Interviewer: The target is a DUF4258 domain-containing protein from a Candidatus Melainabacteria bacterium: MDFSSIDFRLHAVQRMYERGITTVDVKEVMKNGKIIEQYLDDKPFPSYLISGFINEKSLHIVVAIDNKTKKAIIITVYEPDPKLWQAGFEKRR

The starting antibody Fv is: VH: EVQLVESGGGLVQPDGSLRLSCAVSGYSVTGGYIWNWIRQTPGKGLEWVASVGVLNYAEYNPSVKGRITISRDGSKNTFYLQMNSLRAEDTAVYYCAKTGMTDFDSAFDVWGQGTLVTVSS VL: DIQLTQSPSSLSASVGDRVTITCRASKSISSRLGSPLNWYQQKPGRAPKLLIYAASTLHSGVPSRFSGSGSGTDFTLTISSLQPEDFATYYCQQDSYDTITFGQGTKVEIK

Computed backbone of the complex, before any changes:
């Protein structure tokens, strides 16, 4: 992913606030996390699922990239459900 | 249950300013929902204007950005739409509304009755 | 912006008829998180009322004769057996992570 700035959708901010996830946490996972799914044909912008950890808590970030402005748009952030994801939270069950 | 009541509409001159209020009852405006303004005209239909959530974090329709500010005030259990540099195209019925979804959606599940704003010379 | 175009713009139907209204998005709005496409009913002089959210989920208190379906760019609101109180204008609305937009509306008149 190629981006120079990060914007947060209001819904993402609401979810982060409810879950005690900070913008620092999101930026850390954006920097050091792994792209585990990508949807290059998503509209209006291509989107990505990023997996990472803050301490021992697993986080998934849904992000869209505006390739023209190099803006990363955080759509939502969640803790992945172990019933739906294999250990390590990178592959679906 | 949750009720929303708009006030502050009326006649205003072009380039004027107006502040709309949405009084919230049955729930705290700081309680975790997203609060919205939507406007309606016969010509353009329904148009989303702005949304505000936690910490006064806000999103705006690009068509009004720079002229309009949304905010909320927990001490009055009210949220506002401050409109500046008003134009004829801002004439509409303005509704306040609550978002009711939890993860990713902005469905508007509770609406106020609407307040008319008329911009004329 | 993602434009939503409804069809038809208006229709007349009899009590008991099955009514179908379509909403077409100018760009796909479906994602791994679902389809953020909502349906509202508005009667003259009243605010809109939520019927369907997430394309197909019936809002609490809405009669089961209303249903929604679709994905991608094409979505449908169906009234399985039209009732006299269903005279109204119906709107679709989307929020896919761009500007929130509404369709232009579909007016349903009872014959």

Where do they meet?

Designer: The heavy chain covers a target helix bearing Leu10, Val13, Gln14 and Tyr17. The light chain reaches Arg9, the Asp42 to Phe45 loop and nearby strands. Binder residues carry H: or L:, target residues have no prefix, and numbering is sequential along each chain. All structures and binding effects here are computed, not measured.

Interviewer: What do H:Leu55→Tyr and L:Ser31→Asn do?

Designer: The leucine has no consistent contact, and the serine grazes Asp42. The modelled interface improves, making this variant the baseline. H:Tyr55 lies against Val13 and Tyr17, while L:Asn31 finds no lasting partner. The ring probably helps by covering more of the helix, though neither mutation is tested alone.

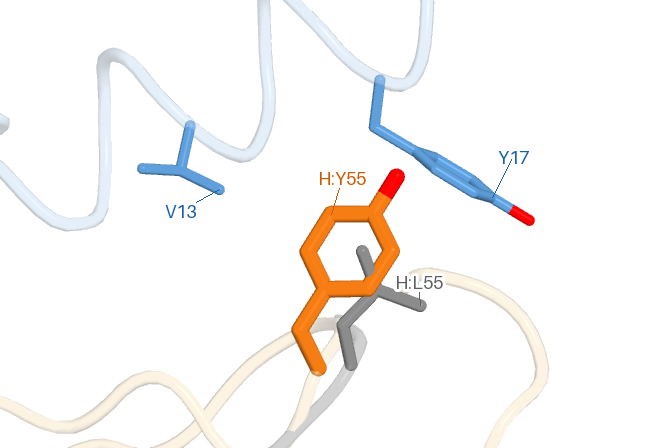
H:Leu55→Tyr beside Val13 and Tyr17, with the old side chain gray, the new one orange and target residues blue. Each close-up shows one of several predicted models, with close polar atoms joined by dashes; the text goes by what most predictions agree on, which may be fewer bonds.

Interviewer: And H:Tyr57→Ser?

Designer: This tyrosine rests against Phe8, Leu10 and Val13 and hydrogen-bonds to the Phe8 backbone. The variant is predicted to bind more weakly. Serine only brushes Leu10 and Val13, apparently too short to supply either the packing or the bond.

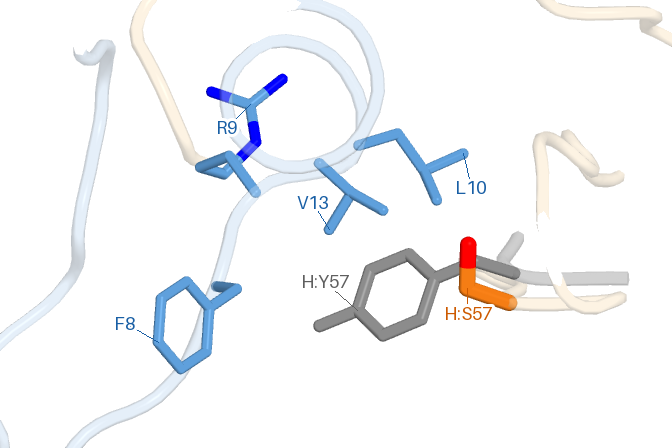
H:Tyr57→Ser with Phe8, Arg9, Leu10 and Val13.

Interviewer: What about H:Phe104→Trp with L:Asp95→Arg?

Designer: In the baseline, these residues lightly touch His11 and Arg9, respectively. The modelled interface deteriorates sharply, leaving no reliable arrangement to inspect. A positive charge near Arg9 could be responsible, as could the larger ring.

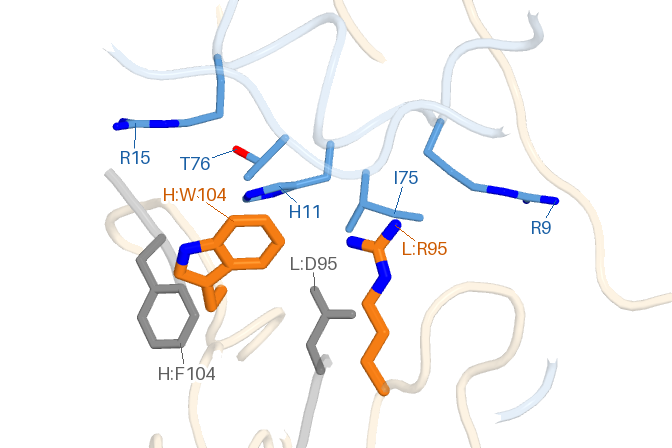
H:Phe104→Trp and L:Asp95→Arg with Arg9, His11 and Ile75.

Interviewer: How about H:Tyr33→Gly and H:Tyr57→Ile?

Designer: H:Tyr33 skims Gln14, and H:Tyr57 covers Phe8, Leu10 and Val13. The pair is predicted to destabilize the complex. Glycine still skims Gln14, and isoleucine keeps Leu10 and Val13 but loses Phe8. The bond from H:Val54 to Gln14 also goes. As with serine, losing Phe8 may matter, although glycine could also loosen its own loop.

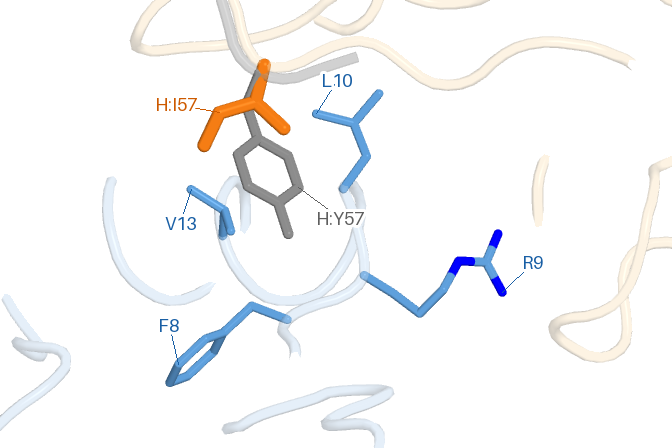
H:Tyr57→Ile with Phe8, Arg9, Leu10 and Val13.

Interviewer: What happens with H:Gly53→Asn?

Designer: The glycine makes glancing contact with Leu10 and Gln14. This variant is predicted to bind far more weakly, and its placement is uncertain. There is probably little room for a side chain so near the helix, or the loop needs glycine's flexibility.

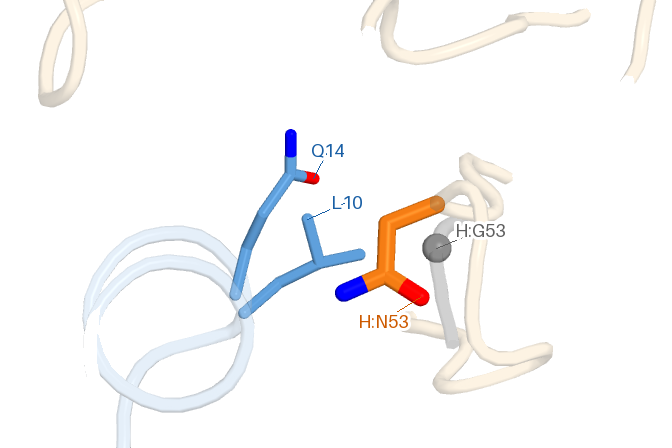
H:Gly53→Asn beside Leu10 and Gln14.

Interviewer: And L:Ser96→Glu?

Designer: The serine just reaches Arg9. With glutamate, the modelled interface deteriorates. Despite its complementary charge, it makes no persistent target contact, while L:Arg32 switches its salt bridge from Glu37 to Asp42. These contacts don't clearly explain the loss.

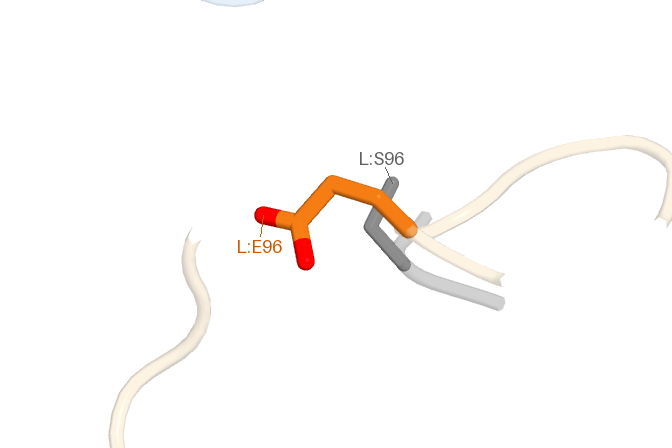
L:Ser96→Glu, with no target residue near enough to draw.

Interviewer: What comes of H:Tyr33→Val plus H:Ile34→His?

Designer: The tyrosine grazes Gln14, while the isoleucine nestles against Leu10 and Gln14. Together the mutations are predicted to destabilize the complex severely, with no dependable binding geometry. A polar ring may suit Leu10 poorly, but its effect isn't separable from the valine's.

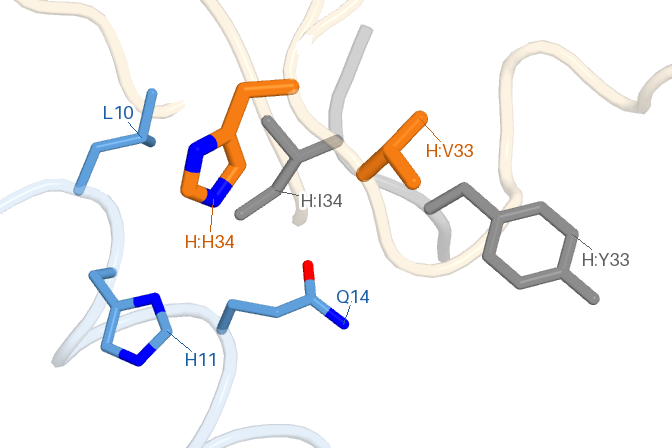
H:Tyr33→Val and H:Ile34→His with Leu10, His11 and Gln14.

Interviewer: How do H:Tyr55→Lys and L:Leu33→Ile fare?

Designer: The tyrosine covers Val13 and Tyr17, and the leucine touches Tyr78. Predicted binding is weaker. Isoleucine preserves the Tyr78 contact, whereas lysine settles on nothing, which points to the missing ring as the likelier cause.

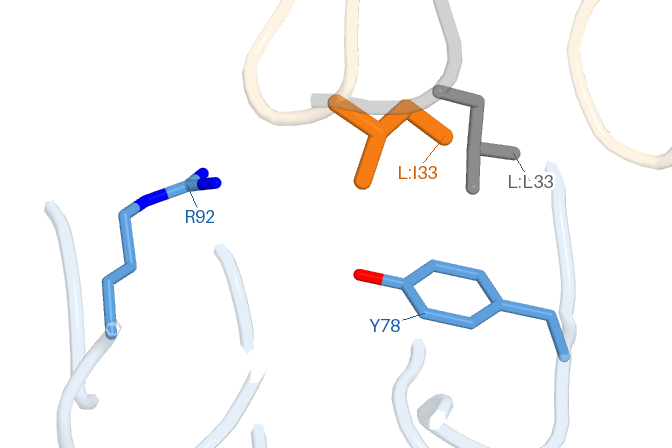
L:Leu33→Ile beside Tyr78 and Arg92.

Interviewer: And H:Ile34→Thr with L:Asp95→Arg?

Designer: The isoleucine sits against Leu10 and Gln14, and the aspartate brushes Arg9. The modelled interface deteriorates greatly, and no contacts can be trusted. Reduced hydrophobic packing and repulsion from Arg9 are both plausible, but neither position has been changed alone.

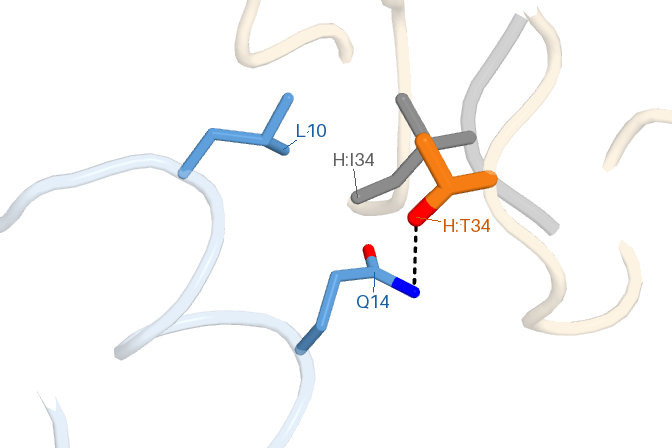
H:Ile34→Thr beside Leu10 and Gln14.

Interviewer: What about H:Asp105→Lys and L:Arg32→His?

Designer: The aspartate skims His11. The arginine forms a salt bridge with Glu37 and contacts Tyr39, Leu49 and Tyr78, but lies near the positive Arg92. Predicted binding is essentially unchanged, so the baseline stays. Histidine touches Tyr39 and hydrogen-bonds to Asp42, while lysine meets His11 close to Arg9. One charge repulsion may simply replace another.

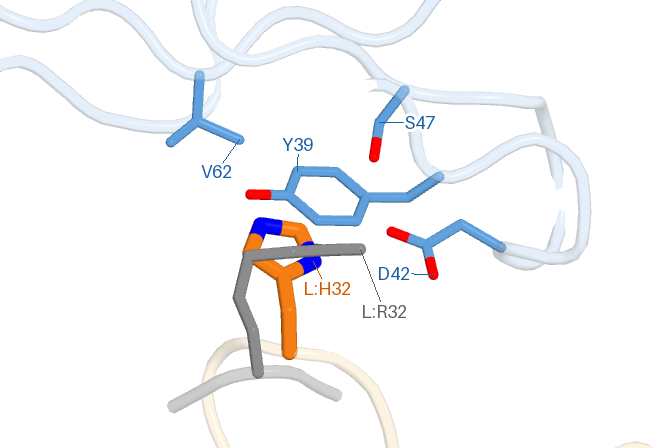
L:Arg32→His with Tyr39, Asp42 and Ser47, the old binder overlaid on the new pose.

Interviewer: What does L:Asp98→Leu do?

Designer: The aspartate has only marginal contact with Arg9 and Pro44. Leucine is predicted to stabilize the complex and joins the baseline. It lies against Pro44, Phe45, Ile73 and Ile75 and makes a backbone hydrogen bond with Arg9. This nonpolar patch presumably accommodates a hydrocarbon better than a carboxylate, which is costly to strip of water.

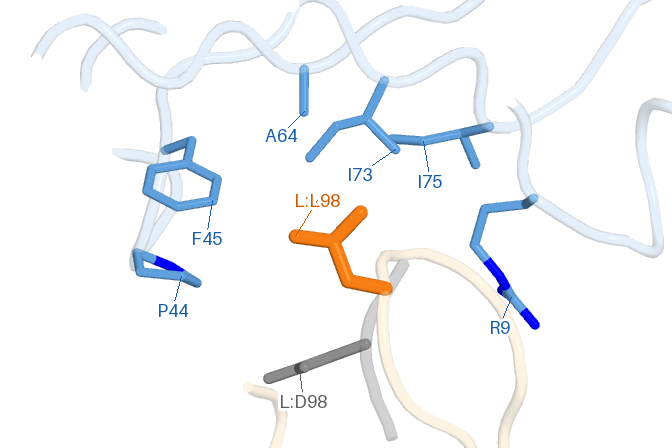
L:Asp98→Leu with Arg9, Pro44, Phe45, Ile73 and Ile75.

Interviewer: And next door, L:Tyr97→Asp?

Designer: The tyrosine contacts Asp42, Lys43, Pro44 and Ile75 and hydrogen-bonds to the Phe45 backbone. The variant is predicted to bind much more weakly. Aspartate retains only an existing backbone bond with Arg9, and L:Leu98 loses Ile75. A short, charged side chain seems unable to fill the ring's place.

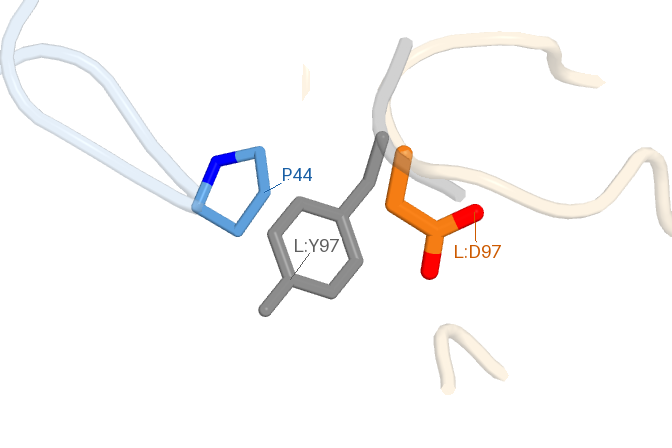
L:Tyr97→Asp near Pro44, the old binder overlaid on the new pose.

Interviewer: How about H:Asp105→His with L:Arg32→His?

Designer: The aspartate still skims His11, and the arginine now touches Tyr39, Leu49, Tyr78, Trp85 and the like-charged Arg92. This variant is predicted to bind more tightly and becomes the baseline. The binder shifts, with L:His32 resting on Tyr39 and hydrogen-bonding to Asp42 and Ser47. H:His105 only grazes His11, but H:Asp103 gains a salt bridge to Arg15. Relieving repulsion without placing lysine near Arg9 may explain the difference from the earlier pairing, although L:Leu98 is also present now.

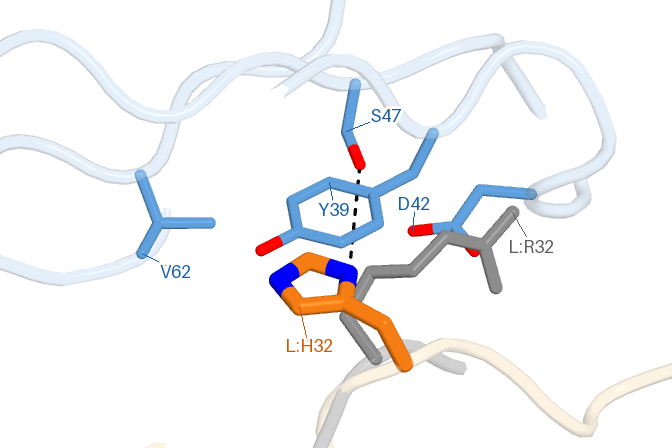
L:Arg32→His with Tyr39, Asp42, Ser47 and Val62, the old binder overlaid on the new pose.

Interviewer: What follows from L:His32→Asn and L:Leu98→Tyr?

Designer: The histidine engages Tyr39, Asp42 and Ser47, and the leucine covers Pro44 and Phe45. The modelled interface deteriorates. Asparagine keeps Tyr39 and Ser47 but holds Asp42 only through a backbone bond, while tyrosine trades Pro44 for Ile73. Either could loosen the grip on this target loop.

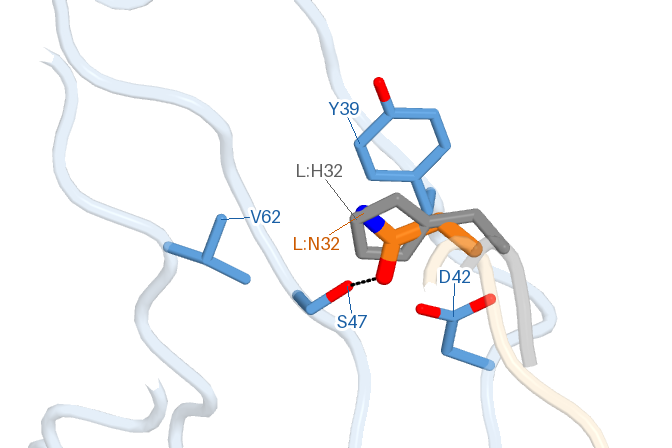
L:His32→Asn with Tyr39, Asp42, Ser47 and Val62.

Interviewer: And L:Tyr97→Ser with L:Leu98→Ile?

Designer: Both original residues touch Pro44 and Phe45, and the tyrosine also reaches Arg9, Ala64 and Ile75. The pair is predicted to destabilize the complex greatly. Each replacement makes only a backbone bond with Arg9, and new heavy-chain backbone bonds don't compensate. Losing the ring is probably a major cause, given the aspartate result, though isoleucine's different branching may contribute.

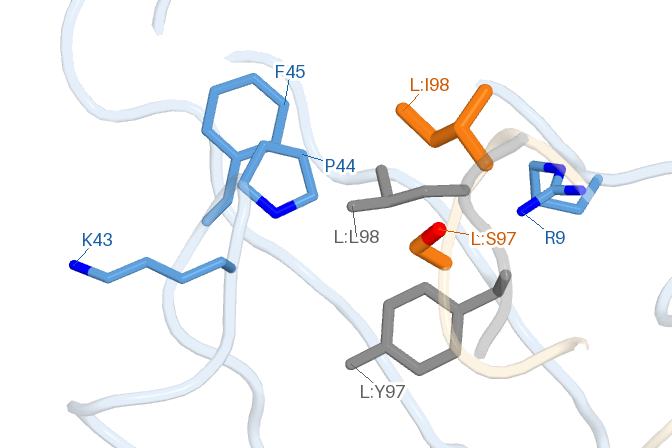
L:Tyr97→Ser and L:Leu98→Ile with Arg9, Pro44 and Phe45, the old binder overlaid on the new pose.

Interviewer: What about H:Val52→Trp and H:Tyr55→His?

Designer: The valine brushes Leu10, and the tyrosine spans Val13 and Tyr17. Binding is predicted to be far weaker. Tryptophan adds no contact, histidine keeps only Tyr17, and H:Asp103 loses its salt bridge to Arg15. Uncovering Val13 may hurt, and the bulky tryptophan may distort its loop.

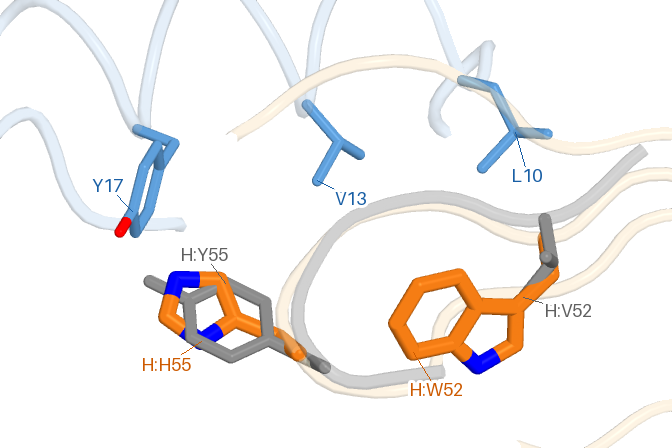
H:Val52→Trp and H:Tyr55→His with Leu10, Val13 and Tyr17.

Interviewer: Which design comes out best overall?

Designer: The one carrying H:Leu55→Tyr, H:Asp105→His, L:Ser31→Asn, L:Arg32→His and L:Asp98→Leu. It is predicted to bind far more tightly than the start, with moderate confidence in its modelled interface.

Its sequence is: VH: EVQLVESGGGLVQPDGSLRLSCAVSGYSVTGGYIWNWIRQTPGKGLEWVASVGVYNYAEYNPSVKGRITISRDGSKNTFYLQMNSLRAEDTAVYYCAKTGMTDFHSAFDVWGQGTLVTVSS VL: DIQLTQSPSSLSASVGDRVTITCRASKSISNHLGSPLNWYQQKPGRAPKLLIYAASTLHSGVPSRFSGSGSGTDFTLTISSLQPEDFATYYCQQDSYLTITFGQGTKVEIK

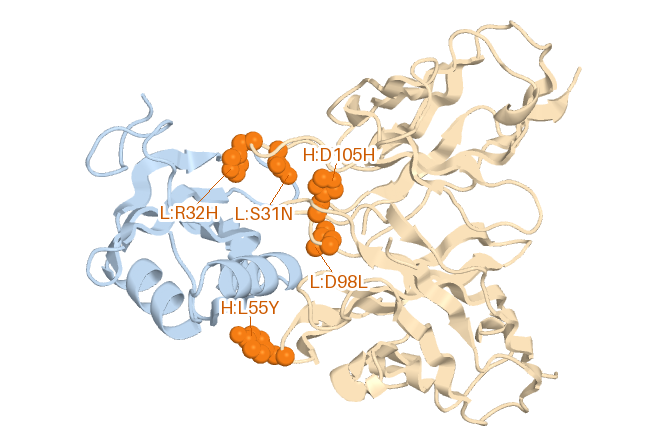
The whole final complex, with the target pale blue, the binder pale orange and side chains that differ from the start as orange spheres.

Interviewer: So what does this target want from a binder?

Designer: The predictions favor covering two largely nonpolar patches. Along the helix, that means tyrosines at H:55 and H:57, the latter bonding to the Phe8 backbone, with glycine at H:53 and probably a hydrophobic H:Ile34. Around Pro44 and Phe45, it means the ring and hydroxyl of L:Tyr97 beside the aliphatic L:Leu98. Polar partners complete the modelled interface: L:His32 with Asp42 and Ser47, L:Asp95 with Arg9, and H:Asp103 with Arg15 and Arg19.

They disfavor replacing those tyrosines with smaller or charged residues, or putting acids at L:96 through L:98. Less certainly, since the evidence comes from paired mutations, they discourage extra bulk at H:52 and positive charges near Arg9 or Arg92.